Side-chain swaps in a nanobody against a HEPN domain-containing protein

The starting design is a 123-residue nanobody whose three CDR loops sit on a mostly helical face of a HEPN domain-containing protein from Bacteroidota. Every structure and every effect on binding here is a computed prediction, not a measurement.

Target sequence: MRQQMDEESIQALVSYRMKRAKETLHEADILIKDNCYNAAVNRLYYACYYAVIALLVKNHITAQTHDGVKQMFGMHFVLTGKIDRRYSRFYSQLFNDRMSGDYDDFLFYDEDMLSELRPLSEEFITVIENII

Starting nanobody: EVQLVESGGGLVQAGGSLRLFCAASGFAVSRARMSWLRQAPGKRREWVALIKASGSTEYADSVKDRFTISRDNAKNTVSLQMNSLKPEDTAIYFCARGLFRGDPDDAENYLLWGQGTQVTVSS

The two are predicted to dock like this:
Amino acid sequence: MRQQMDEESIQALVSYRMKRAKETLHEADILIKDNCYNAAVNRLYYACYYAVIALLVKNHITAQTHDGVKQMFGMHFVLTGKIDRRYSRFYSQLFNDRMSGDYDDFLFYDEDMLSELRPLSEEFITVIENII
Amino acid sequence: EVQLVESGGGLVQAGGSLRLFCAASGFAVSRARMSWLRQAPGKRREWVALIKASGSTEYADSVKDRFTISRDNAKNTVSLQMNSLKPEDTAIYFCARGLFRGDPDDAENYLLWGQGTQVTVSS
């Protein structure tokens, strides 16, 4: 009896999570076009998050919280040199901004920030996709 | 390959001008926050100027009205025009790609750094 997912189930979950990452990027594009910048930042965080948990499940790494996901990503892929440290800095900033937006009514995002954040999010997802 | 390569540094007399260039590869400067920073001997690195994806620019007070940051999207380069140079402008000048926000003097807010180009302003 196995407690772990078999390889076919892991590959299906990886594919689903990467698909969700790309769909969530598209959701962010819609929100940016409609000037819903705070919501767009939330979607960009989740797009990156879906890519990270796809990478984790591919490598048989479990994490139960958003902080746990960030920690496992850093420990297994960034400190080991598999992913450039700059992407850990990016993910951490995006993680923190999502948390600030959830609890800080005066945190504002503008078009300039989203114009820079959106391409970085796509780069991040692509970097992860290349090592899955 | 993602990298930044600075050029255009050199020796110039006080009151003179220089133009620095930063060639980017692996991403589009038109979609990035790009900065120049400098580090003089024995001093901490300080931010000089930035250009946002929108084209908006910002300058440190010490270089305002003397330096102009610009970019060429077709060549994927950022440049820094430095006029009315002073000996205190002597430094290694770095091109850097910034995160989407944060204190420009904080090195933690930069994704990518060039190797730097030396600017020396003689009296």

Numbering is sequential along each chain and follows no antibody scheme. In CDR1, R31 rests on target P119, and R33 forms a salt bridge with target E116. In CDR2, K52 and S54 engage target D112, while the backbone of A53 hydrogen-bonds to target E116. In CDR3, R97 and R101 pair with target E123 and D97 respectively, and L99, F100 and L111 cover a patch that includes target F90, M113, L117 and L120. Each trial makes one swap in the incumbent, the best design so far.

Trial 1. With R31D, predicted affinity increases. The aspartate lies against target P119 just as the arginine does, so the contacts do not explain the gain. This variant becomes the incumbent.

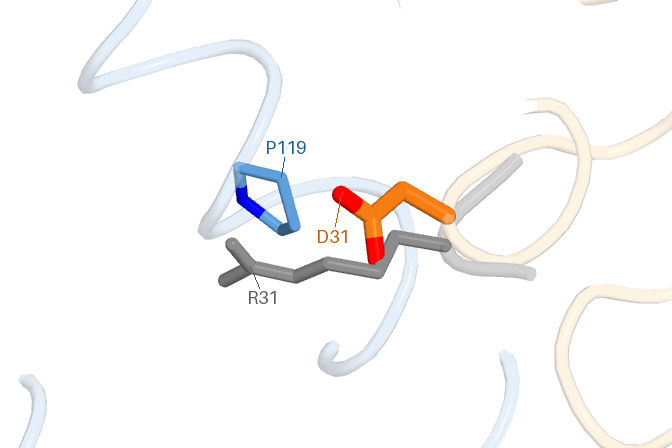
R31D beside target P119, with the old side chain in gray, the new one in orange and the target in blue. Each close-up shows one of several predicted models, with close polar atoms joined by dashes; the description keeps to bonds found in a majority of the models.

Trial 2. L111K sends computed binding sharply down. The CDR3 leucine lies against target R86 and L120, whereas the lysine variant has no reliable predicted placement. A positive charge probably fits poorly between an arginine and a hydrophobic side chain. L111 stays.

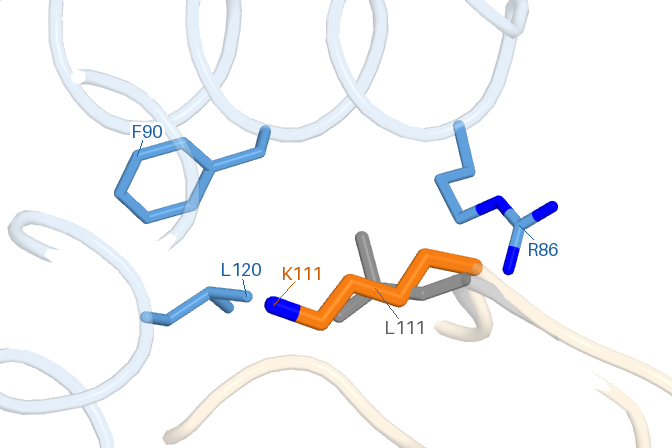
L111K, overlaid on the earlier design's pose, with target R86, F90 and L120.

Trial 3. R101K leaves predicted affinity about the same. Lysine keeps both the salt bridge to target D97 and the contact with target M113, suggesting that either long, positive side chain can serve here. The incumbent retains arginine.

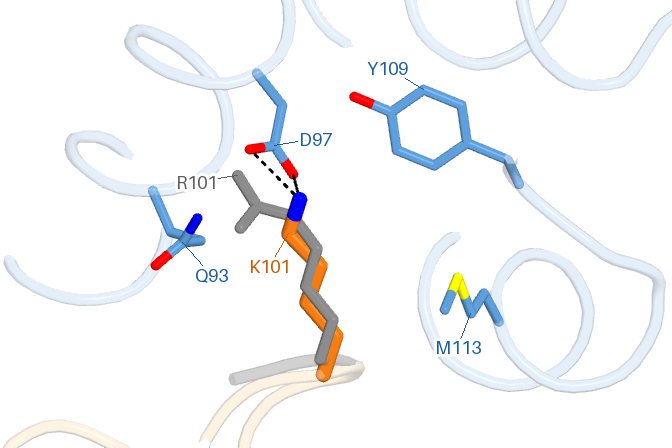
R101K with target Q93, D97, Y109 and M113.

Trial 4. The R97M variant underperforms badly in silico. Methionine is long and flexible but cannot replace the arginine's salt bridge to target E123, and the nanobody's position becomes uncertain. The missing charge is the likely cause, and the swap is dropped.

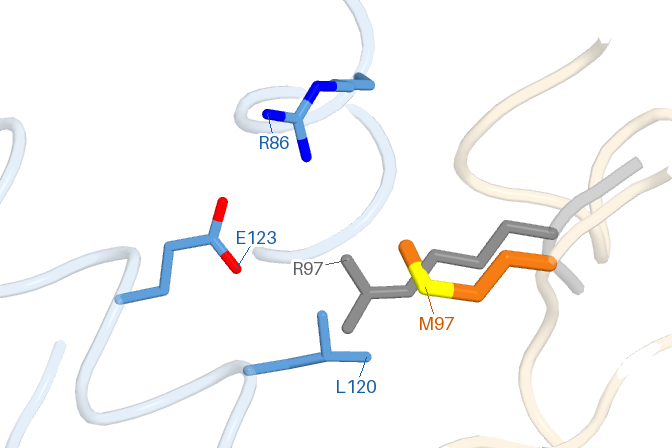
R97M with target R86, L120 and E123.

Trial 5. After L99Y, computed binding is essentially unchanged. Tyrosine keeps the leucine's contacts with target F90 and Q93 and adds a hydrogen bond to target D97. Nearby, binder E108 gains a backbone hydrogen bond to target Q93, binder F100 loses contact with that glutamine, and binder L111 shifts from target R86 to R89. These gains and losses may cancel. L99 remains.

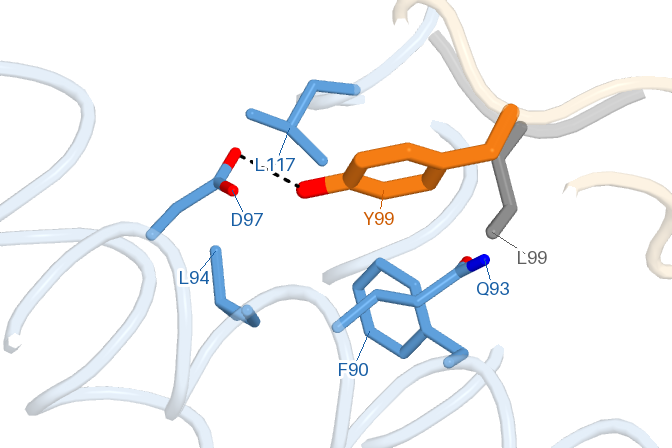
L99Y with target F90, Q93, L94, D97 and L117.

Trial 6. The modelled interface improves with S54T. Threonine preserves the serine's hydrogen bond to target D112 and also packs against that residue, while binder A53 gains contact with target S115. The extra methyl group plausibly makes CDR2 fit more snugly without sacrificing the hydroxyl. T54 is carried forward.

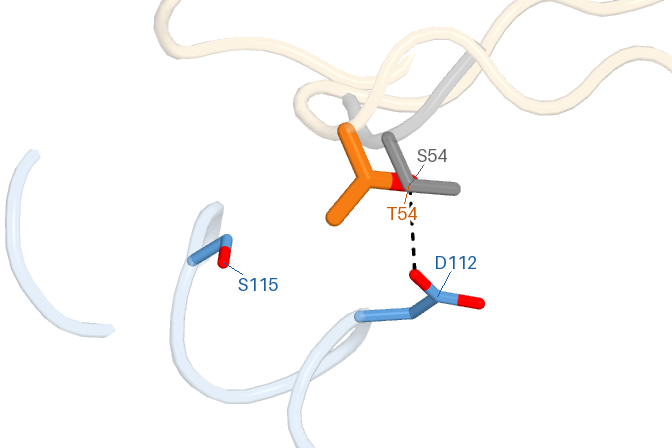
S54T with target D112 and S115.

Trial 7. The R101A variant is predicted to bind far more weakly. In the incumbent, the arginine touches target Q93 and M113 and pairs with target D97; with alanine, no dependable complex emerges. Since lysine is tolerated, this position appears to need reach and positive charge, though alanine removes both at once. R101 is kept.

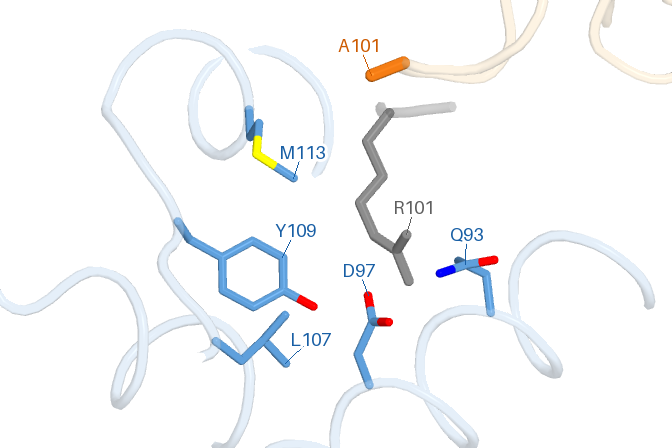
R101A with target Q93, D97, L107, Y109 and M113.

Trial 8. Predicted affinity decreases steeply with L99H. Leucine sits against target F90 and Q93, but the histidine variant cannot be placed with confidence. Tyrosine's larger ring is accepted here, so histidine's greater polarity is a likelier problem than its bulk. The incumbent stands.

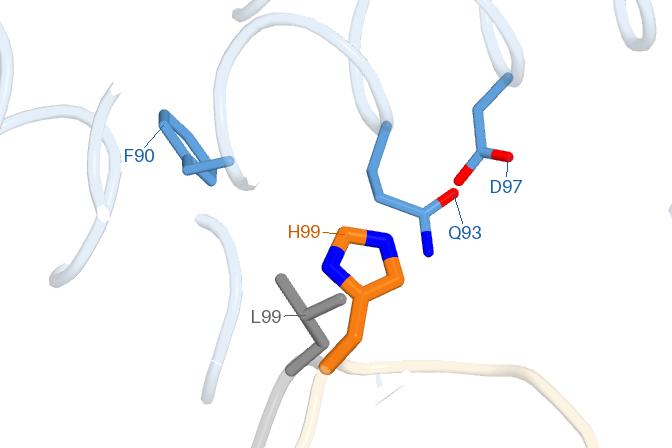
L99H with target F90, Q93 and D97.

Trial 9. With R97W, the modelled interface deteriorates severely. The charged partner for target E123 is gone, and the prediction settles on no convincing arrangement. A flexible neutral residue and a bulky aromatic one fare alike, which points to the salt bridge as the feature that matters. R97 stays.

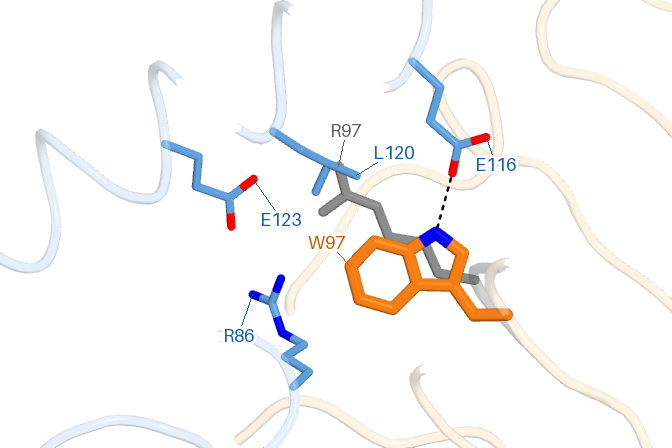
R97W with target R86, E116, L120 and E123.

Trial 10. The F100Y variant is predicted to bind far more tightly. In the incumbent, phenylalanine contacts target F90, Q93 and L117. Tyrosine keeps these, reaches target D97 and E116, and hydrogen-bonds both to D97 and to the target backbone at Q93 and L94. Its hydroxyl seems to satisfy polar groups that a bare ring cannot, while the hydrophobic packing survives. Y100 joins the incumbent.

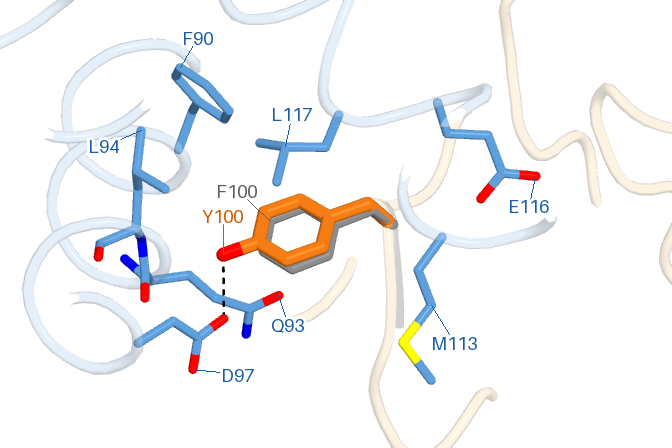
F100Y with target F90, Q93, L94, D97, M113, E116 and L117.

Trial 11. Computed binding goes down with L112Y. This CDR3 leucine only grazes target R86. Tyrosine presses against that arginine and hydrogen-bonds to target Y87, and binder L111 gains a backbone hydrogen bond to target R86. The added contacts do not account for the decline, a reminder that more contacts need not mean a better design. L112 is retained.

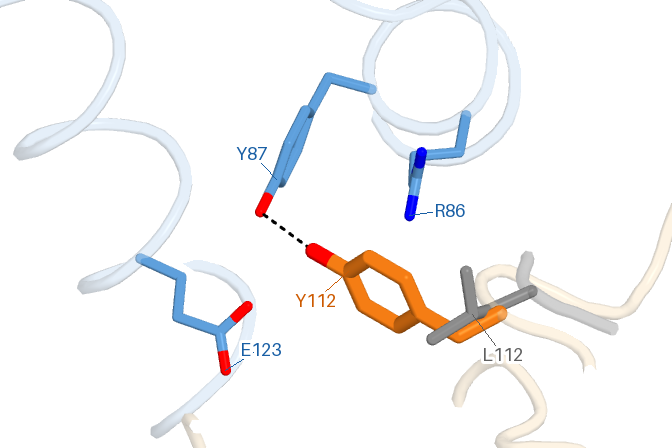
L112Y with target R86, Y87 and E123.

Trial 12. A53R causes a large decrease in predicted affinity. The alanine nestles against target S115 and E116, with its backbone hydrogen-bonded to the latter, whereas the arginine variant finds no trustworthy fit. There is probably too little room for a long side chain, even with an acidic partner nearby. A53 remains.

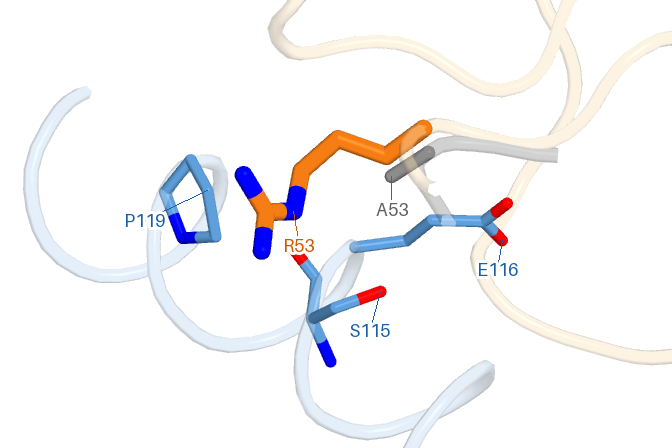
A53R with target S115, E116 and P119.

Trial 13. The R33I variant underperforms the incumbent in silico by a wide margin. Isoleucine still touches target E116 but cannot form the salt bridge. Binder R97 also loses contact with target L120, and binder L99 with target Q93, so this CDR1 charge pair may help to seat CDR3 as well. The swap is set aside.

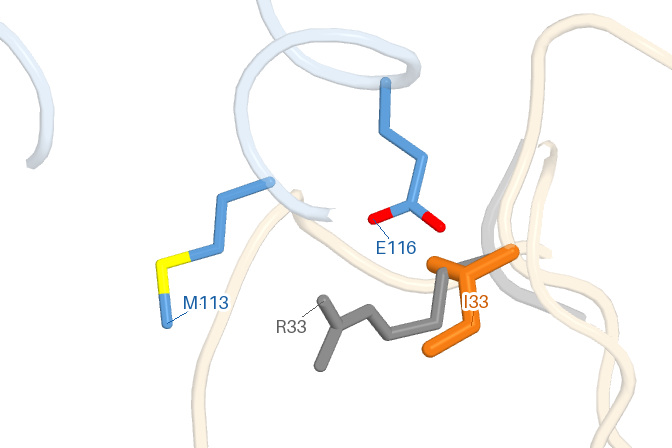
R33I with target M113 and E116.

Trial 14. Computed binding holds roughly steady with L99I. Isoleucine maintains the contacts with target F90 and Q93 and adds target R89. That arginine gains interactions with binder E108, N109 and L111 but loses its backbone hydrogen bond with binder Y110. The rearrangement brings no clear advantage, and the incumbent keeps leucine.

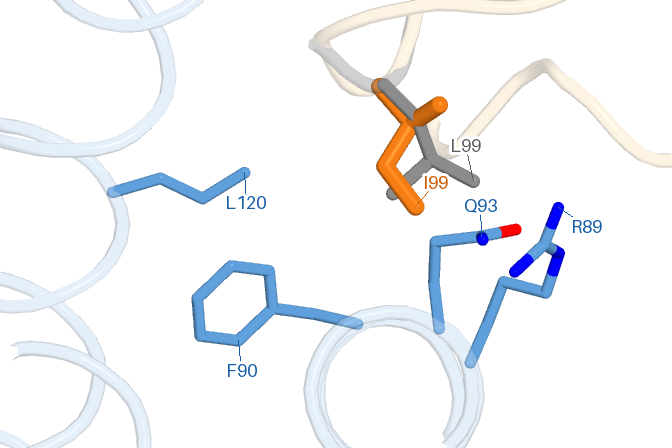
L99I with target R89, F90, Q93 and L120.

Trial 15. With A32R, the modelled interface deteriorates greatly. The CDR1 alanine only brushes target E116, while the arginine forms a salt bridge with target E123, already the partner of binder R97. R97 in turn loses contact with target L120, suggesting that the newcomer crowds it or competes with it. A32 stays.

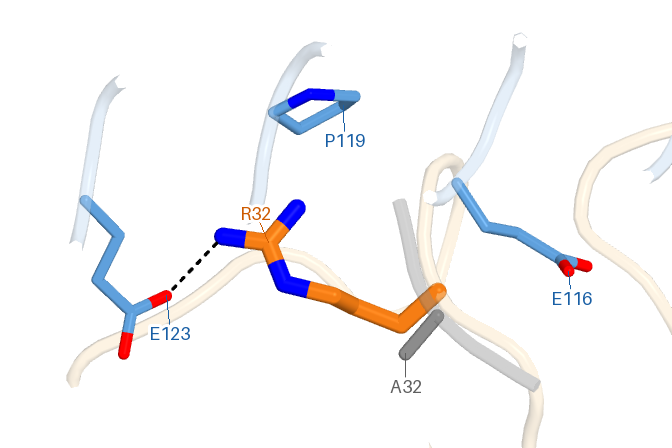
A32R with target E116, P119 and E123.

The best design of the series carries R31D, S54T and F100Y, and is predicted to bind far more tightly than the start, with a confidently modelled interface.

Final nanobody: EVQLVESGGGLVQAGGSLRLFCAASGFAVSDARMSWLRQAPGKRREWVALIKATGSTEYADSVKDRFTISRDNAKNTVSLQMNSLKPEDTAIYFCARGLYRGDPDDAENYLLWGQGTQVTVSS

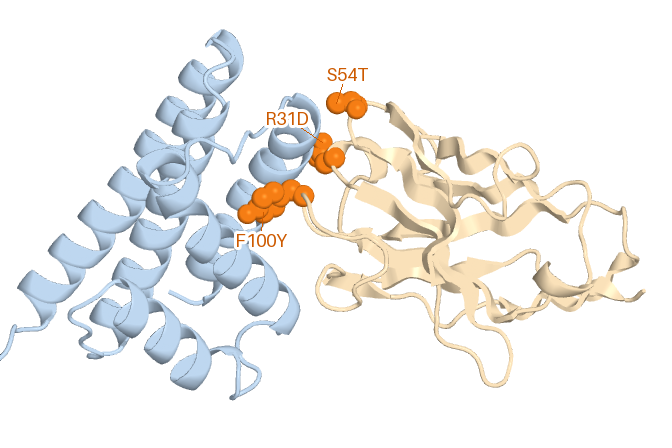
The final complex, with the target in pale blue, the binder in pale orange and the side chains changed by R31D, S54T and F100Y as orange spheres.

Against this target, the predictions favor a binder that combines hydrophobic packing with well-placed positive charges. Binder R33 pairs with target E116, R97 with target E123, and arginine or lysine at 101 with target D97; every neutral replacement tried at these positions is very costly. Binder K52 also pairs with target D112, although no trial tests it.

In CDR3, they favor tyrosine at 100, where one side chain supplies both ring packing and hydrogen bonds, and leucine over lysine at 111. Position 99 accepts leucine, isoleucine or tyrosine, but not histidine. Elsewhere in the binder, the preferences are threonine at 54, aspartate over arginine at 31, and a small alanine at both 32 and 53. The predictions argue against adding arginine at those two alanines merely because target acids lie close by, and against tyrosine at binder position 112, despite the contacts it adds.